Designing a nanobody against an EthD family reductase

The starting design is a 122-residue nanobody with no reliably predicted way of sitting on its target, an EthD family reductase from a Planctomycetota bacterium. Every structure here, like every gain, loss or tie, is a computed estimate and not a measurement.

Target sequence: MFRLTAVYPAADGAKFDWDYYTTKHFDLVREACGPHGLVAAGAVQCVPGPDGSSPPYVAVANIDFESAEKFAAAFPVAAPILMGDIPNFTTIQPIITVGPVHS

Starting nanobody: EVQLQASGGGLVQAGGSLRLSCAASGSGYNFNSMAWYRQSPGKERELVAKSMFEVLKYADSVKGRFTISNDAAKNTVDLQMNSLKPEDTAVYYCNAFAWNFRGSPFDARDVWGQGTQVTVSS

Computed backbone of the complex, before any changes:
């Protein structure tokens, strides 16, 4: 399994539209990535930690693909669509990481 | 701005080898997806080899003879061409899918370099 993680760092005055994100944006994720071995797509709405501290991130999303090959096929099609949609739900620039999943 | 510079073409006898190199430049852009294409006279441009997030793909006609490799530190992609045949004669183009997550608006684009001629004599 191969995972893309998008991390949205907390920032003063930044907005994050959870209704749009969990509906419209994730619909685009499923439409663009579904033909390319999409396994799962979801996000964590970050909350204060066990010590009560403010979370360093607003949201952490994971998008899982069957393989690195499937991800590589999806990326040129999906990236322009999904990156272009970000301004519709947040001013935050995500940090993107990718890699094989070890368990 | 994003630019690709290809080099290493030339004339070689059949059975010989050449190494092509492509260097990508563009402040803030990621270049984890680079490829080599070629075009012979009277034919359509075709994929030769592609490196995308270290996943490698080759055209059937070059498998076992050509090797694509990348150097992430230098933003370069090389094509080692061995056992060259006259049918490998073409203009070779490097290609990148470049993206910049730090820009506003976010930018992702398909970028092409200038061609480099490879000629394989019989």
């Amino acid at each position: 399994m191969f995972r893309l993680t998008a991390v949205y760092p907390a920032a003063d005055g930044a907005k994050f539209d959870w209704d749009y994100y969990t509906t419209k944006h994730f619909d685009l994720v499923r439409e663009a990535c579904g033909p390319h071995g999409l396994v799962a797509a979801g996000a964590v709405q970050c909350v204060p930690g066990p010590d009560g501290s403010s979370p360093p991130y607003v949201a952490v999303a994971n998008i899982d693909f069957e393989s690195a090959e499937k991800f590589a096929a999806a990326f040129p099609v999906a990236a322009p669509i999904l990156m272009g949609d970000i301004p519709n739900f947040t001013t935050i620039q995500p940090i993107i990481t990718v890699g094989p999943v070890h368990s | 701005e994003v630019q690709l510079q290809a080099s290493g073409g030339g004339l070689v006898q059949a059975g010989g080898s050449l190494r092509l190199s492509c260097a990508a430049s563009g402040s803030g852009y990621n270049f984890n997806s680079m490829a080599w294409y070629r075009q012979s006279p009277g034919k359509e441009r075709e994929l030769v080899a592609k490196s995308m997030f270290e996943v490698l793909k080759y055209a059937d006609s070059v498998k076992g003879r050509f090797t694509i490799s990348n150097d992430a530190a230098k933003n370069t992609v090389d094509l080692q061409m061995n056992s060259l045949k006259p049918e490998d004669t073409a203009v070779y183009y490097c290609n990148a899918f470049a993206w910049n997550f730090r820009g506003s608006p976010f930018d992702a684009r398909d970028v092409w370099g200038q061609g480099t001629q490879v000629t394989v004599s019989s």

Residues are numbered sequentially along each chain, not by an antibody scheme. All mutations are in the nanobody, whose binding loops are CDR1, CDR2 and CDR3. Each mutant is made from, and compared with, the best design so far.

Problem 1. What happens on mutating methionine 52 to leucine in CDR2? Solution. Computed binding goes down. Leucine keeps the position hydrophobic but replaces a flexible chain with a branched one. Neither version settles into a dependable pose, so contacts cannot explain the loss.

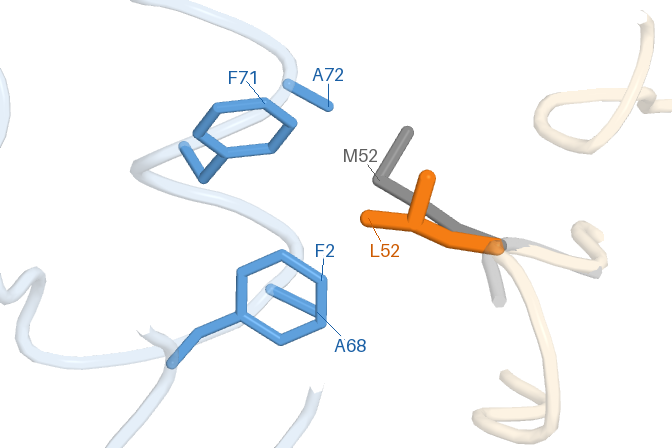
Methionine 52 to leucine near target Phe2, Ala68, Phe71 and Ala72, with the old binder laid onto the new pose; in close-ups the old side chain is gray, the new one orange and the target's residues blue. The close-ups each come from a single predicted structure, whose polar contacts are dashed; some don't hold up in repeat predictions, and the text doesn't count them.

Problem 2. How does phenylalanine 106 to valine, in CDR3, compare? Solution. Computed binding stays about level, and the starting design is kept. An aromatic ring gives way to a small aliphatic group, but with both placements uncertain, the tie says little about this position.

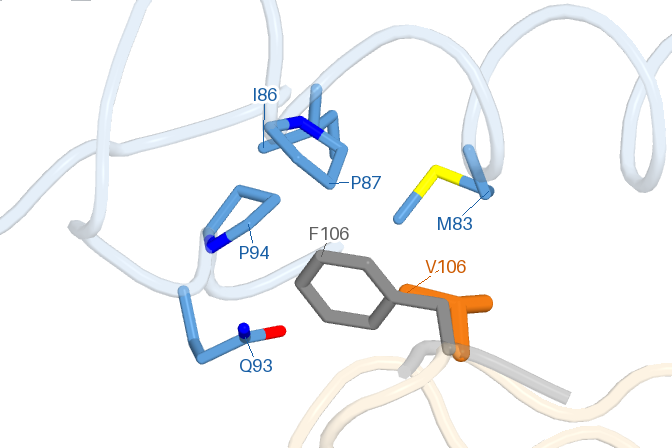
Phenylalanine 106 to valine, with target Met83, Ile86, Pro87, Gln93 and Pro94.

Problem 3. What is the effect of methionine 52 to valine? Solution. Computed binding goes up, and this mutant becomes the best design so far. A credible pose emerges, with Val52 resting against Ala72, Phe75 and Pro76 on a target helix. Since leucine did not help, hydrophobicity alone seems insufficient; valine's shorter side chain may let CDR2 approach this surface closely.

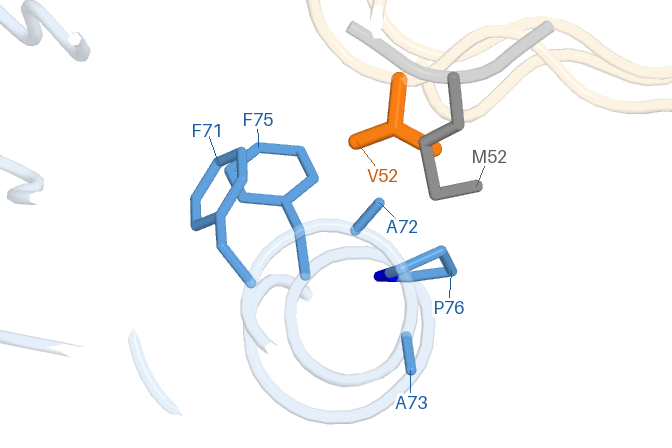
Methionine 52 to valine, with target Phe71, Ala72, Ala73, Phe75 and Pro76.

Problem 4. With Val52 in place, what does phenylalanine 53 to methionine do in CDR2? Solution. The mutant is far inferior by the score. Phe53 lies against the target's Phe71, Phe75 and Val98, whereas the methionine version has no reliable placement. A flexible chain probably cannot reproduce the broad, rigid face that a ring offers to two aromatic neighbours.

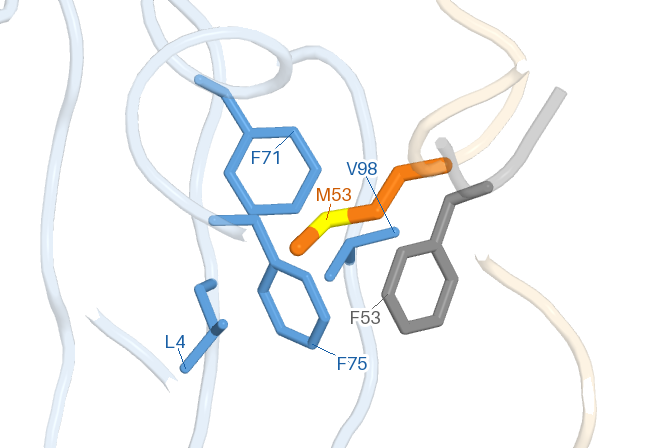
Phenylalanine 53 to methionine, laid onto the earlier design's pose, with target Leu4, Phe71, Phe75 and Val98.

Problem 5. What follows from combining phenylalanine 53 to isoleucine with two CDR3 mutations, phenylalanine 97 to methionine and phenylalanine 101 to tyrosine? Solution. Computed binding falls sharply, and the pose becomes uncertain. Besides Phe53, this disturbs Phe97, which covers target Phe75, Ala79, Pro80 and Met83, and Phe101, which meets target Met83, Ile86, Gln93, Pro94 and Ile96 and hydrogen-bonds through its backbone to Gln93. This mutant alone cannot apportion the blame.

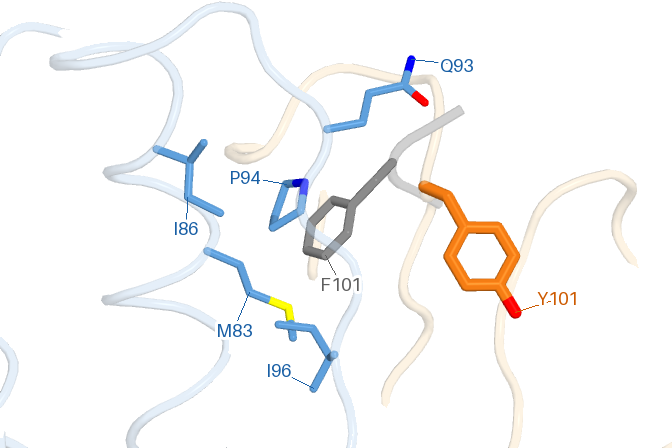
Phenylalanine 101 to tyrosine, laid onto the earlier design's pose, with target Met83, Ile86, Gln93, Pro94 and Ile96.

Problem 6. How does a mutant fare with valine 52 to glutamate, phenylalanine 53 to leucine, phenylalanine 101 to leucine and phenylalanine 106 to tyrosine? Solution. By the score it is much inferior, with no trustworthy pose. It puts a charge at a nonpolar contact, removes two rings and adds a hydroxyl to Phe106, which sat against target Ile86, Pro87, Ile92, Gln93 and Pro94. Any of these could contribute.

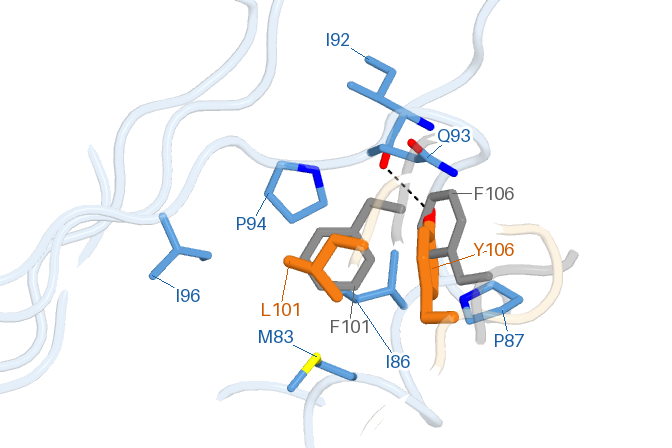
Phenylalanine 106 to tyrosine and phenylalanine 101 to leucine, with target Met83, Ile86, Pro87, Ile92, Gln93, Pro94 and Ile96.

Problem 7. What about phenylalanine 97 to tyrosine? Solution. Computed binding goes down, and the nanobody's placement is no longer clear. Tyrosine adds only a hydroxyl, but the target residues around Phe97 (Phe75, Ala79, Pro80 and Met83) are nonpolar. The extra group may lack room or a hydrogen-bonding partner.

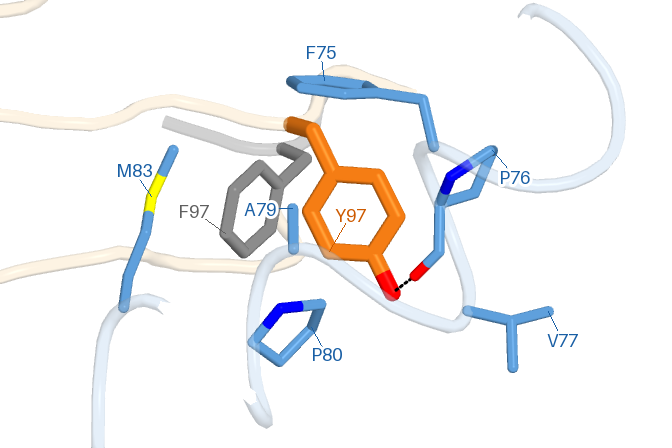
Phenylalanine 97 to tyrosine, with target Phe75, Pro76, Val77, Ala79, Pro80 and Met83.

Problem 8. What does phenylalanine 53 to isoleucine do alone? Solution. It brings a large drop in computed binding. No dependable pose remains once the ring beside target Phe71, Phe75 and Val98 is gone. Like methionine, isoleucine is hydrophobic without being flat, suggesting that shape matters here. This mutation could by itself account for the loss in mutant 5.

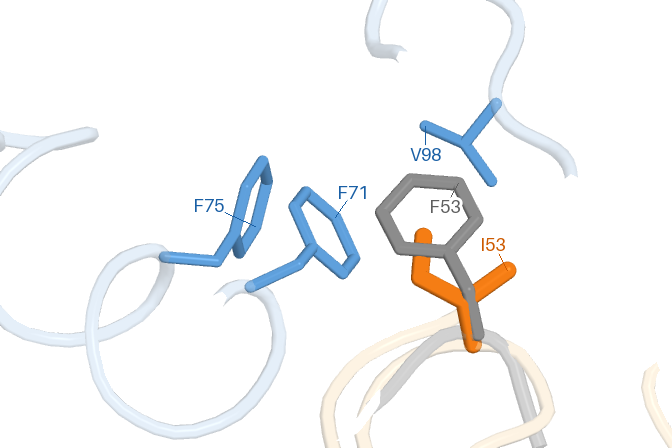
Phenylalanine 53 to isoleucine, laid onto the earlier design's pose, with target Phe71, Phe75 and Val98.

Problem 9. How does the design respond to phenylalanine 97 to glycine? Solution. Computed binding goes down steeply, and the pose is unresolved. Glycine leaves no side chain to cover the target helix from Phe75 to Met83. It also frees the backbone, which may loosen the base of CDR3.

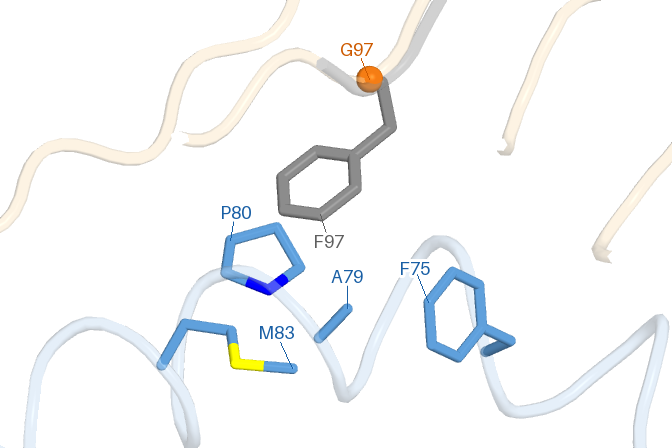
Phenylalanine 97 to glycine, with target Phe75, Ala79, Pro80 and Met83.

Problem 10. What comes of serine 33 to tryptophan in CDR1? Solution. This mutant is greatly inferior by the score. The small Ser33 touches the target's Phe75, while the tryptophan version cannot be placed with confidence. The bulky indole probably needs more space than this contact allows.

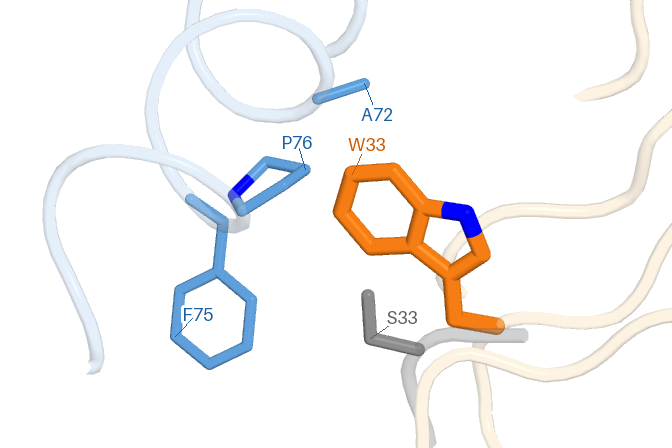
Serine 33 to tryptophan, with target Ala72, Phe75 and Pro76.

Problem 11. What results from lysine 50 to phenylalanine in CDR2? Solution. Computed binding rises, and Phe50 joins Val52 in the best design so far. Lys50 only grazed the target's Ala72 and Ala73; the ring sits against Ala72. Covering that alanine's methyl group with a nonpolar surface plausibly explains the gain.

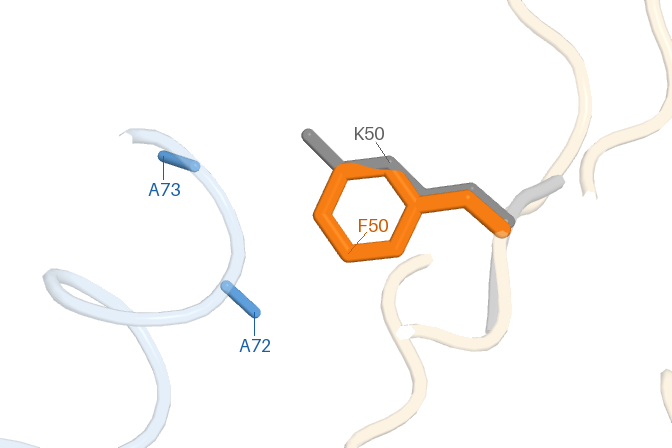
Lysine 50 to phenylalanine, with target Ala72 and Ala73.

Problem 12. What is the joint effect of phenylalanine 50 to lysine, phenylalanine 97 to methionine, asparagine 100 to glycine and phenylalanine 101 to tryptophan? Solution. The mutant is superior by the score, and all four mutations are kept. The restored Lys50 now hydrogen-bonds to the backbone of target Ala72. Met97 meets target Pro76 and Pro80, where Phe97 had most recently met Ala79, Pro80 and Met83. Trp101 retains target Gln93 and Pro94, but not Met83, Ile86, Ile96 or the backbone hydrogen bond. CDR3 position 100 has no lasting contact before or after. Elsewhere, the nanobody's Trp99 gains target Ile96, and its Ala108 gains target Ala79 and Pro80. CDR3 appears to reseat itself, though no single mutation can be credited.

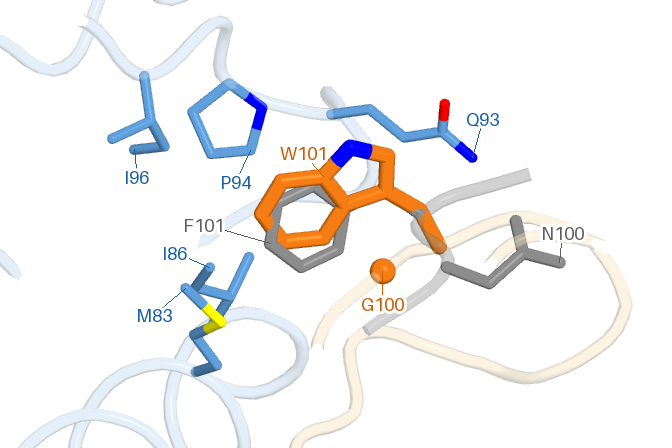
Phenylalanine 101 to tryptophan and asparagine 100 to glycine, with target Met83, Ile86, Gln93, Pro94 and Ile96.

Problem 13. In this background, what does phenylalanine 106 to proline do? Solution. Computed binding goes up, so Pro106 is carried forward. Phe106 reached target Ile86, Ile92 and Gln93; proline nestles against Ile86 and Pro87. It stays nonpolar while restricting the backbone, which may steady the loop. As the earlier tie with valine hinted, a large ring seems unnecessary here.

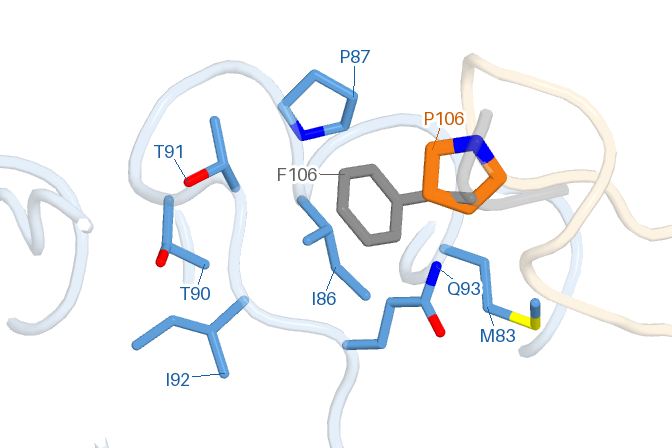
Phenylalanine 106 to proline, with target Met83, Ile86, Pro87, Thr90, Thr91, Ile92 and Gln93.

Problem 14. How does alanine 108 to histidine, in CDR3, turn out? Solution. Computed binding drops a long way. Ala108 fits against target Ala79 and Pro80, but histidine keeps only Pro80, and the nanobody's Met97 shifts from target Pro76 to Phe75. A larger, polar ring probably crowds this close approach and displaces the loop.

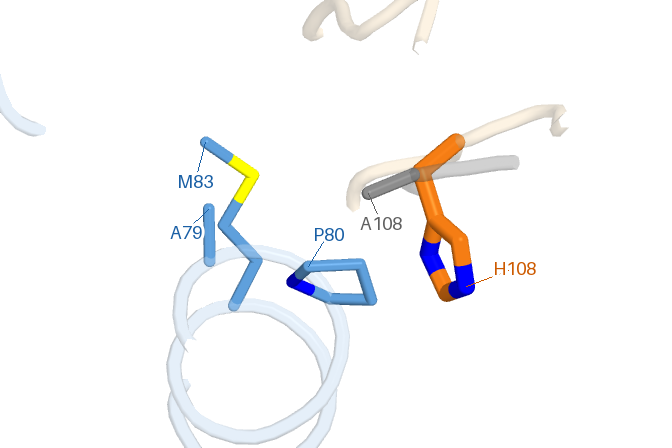
Alanine 108 to histidine, with target Ala79, Pro80 and Met83.

Problem 15. What happens with methionine 97 to arginine? Solution. The result is far inferior by the score and has no convincing pose. Met97 lies on target Pro76 and Pro80, which offer nothing to balance a positive charge. Together with tyrosine and glycine, this suggests that position 97 needs a substantial, nonpolar side chain.

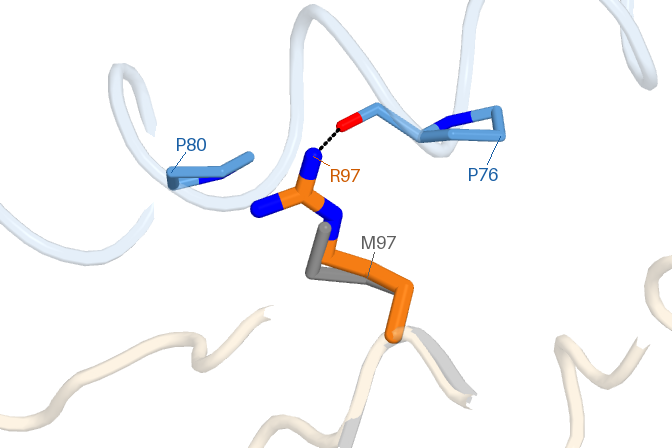
Methionine 97 to arginine, with target Pro76 and Pro80.

Problem 16. How do serine 33 to valine, glutamate 54 to glycine in CDR2 and proline 105 to lysine in CDR3 perform together? Solution. Computed binding goes up, and all three enter the best design so far. Val33 adds target Pro76 to serine's contact with Phe75, a plausible match for a compact hydrophobic group. Position 54 has no persistent contact either way, and Lys105 gives up proline's faint touch on target Pro87. The nanobody's Met97 gains target Phe75 and its Gly103 forms a backbone hydrogen bond to target Gln93, while its Ala108 loses target Ala79. The gain belongs to the set.

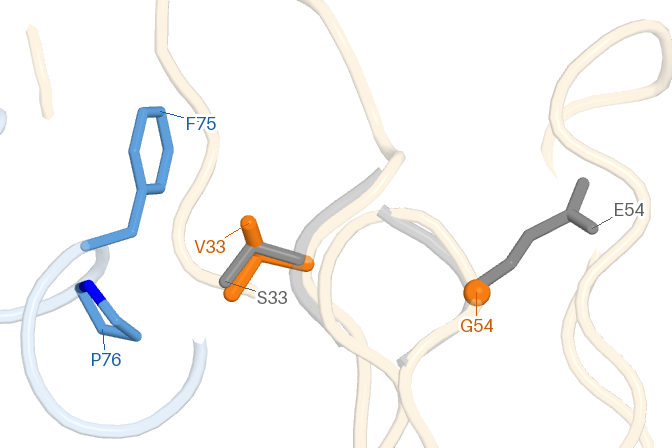
Serine 33 to valine and glutamate 54 to glycine, with target Phe75 and Pro76.

Problem 17. What is the outcome of phenylalanine 53 to glutamine? Solution. Computed binding goes down heavily. Gln53 still touches target Phe71 and Phe75 but no longer reaches Val98. A polar amide is probably a poor substitute for a ring in this hydrophobic cluster.

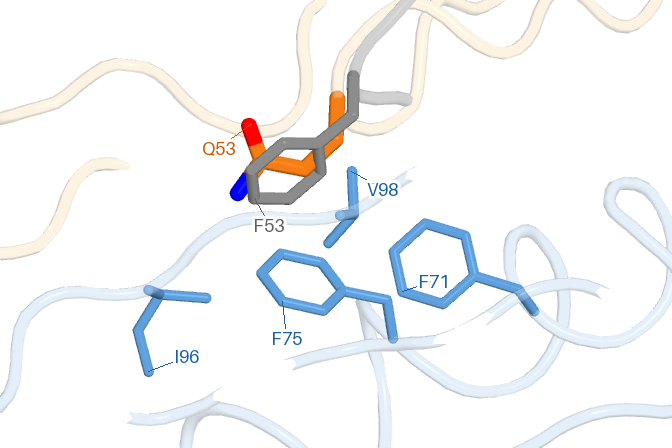
Phenylalanine 53 to glutamine, with target Phe71, Phe75, Ile96 and Val98.

The overall best is mutant 16, which is far superior to the start by the score and has a confidently predicted interface.

Final nanobody: EVQLQASGGGLVQAGGSLRLSCAASGSGYNFNVMAWYRQSPGKERELVAKSVFGVLKYADSVKGRFTISNDAAKNTVDLQMNSLKPEDTAVYYCNAMAWGWRGSKPDARDVWGQGTQVTVSS

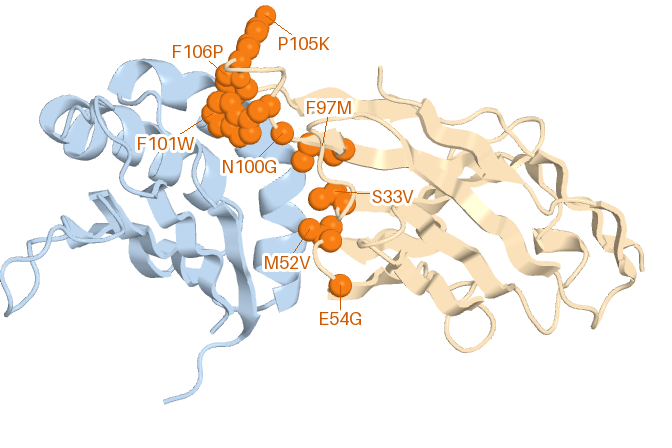
The whole final complex, with the target pale blue, the binder pale orange and side chains that differ from the start as orange spheres.

The predictions favor a largely nonpolar binding surface centred on the target's Phe75, which the nanobody's Val33, Val52, Phe53, Met97 and Trp99 all touch. They favor phenylalanine at 53, against target Phe71, Phe75 and Val98, with compact hydrophobic residues nearby: Val52 on target Ala72 and Phe75, Val33 on Phe75 and Pro76, and Val55 on Phe2, Ala68 and Ala72.

In CDR3, the favored design has a nonpolar side chain at 97, Trp99 reaching target Met83 and Ile96, and Trp101 against target Ile86, Gln93 and Pro94. Small residues complete the fit, with Pro106 on target Met83 and Pro87, Ala108 on Pro80, and the Gly103 backbone hydrogen-bonded to Gln93. Support for Val33, Met97 and Trp101 comes only from combined mutations, and Val55, Trp99 and Gly103 were never varied.

The predictions argue against losing the ring at 53, leucine at 52, tryptophan at 33, histidine at 108, and a hydroxyl, a positive charge or a missing side chain at 97.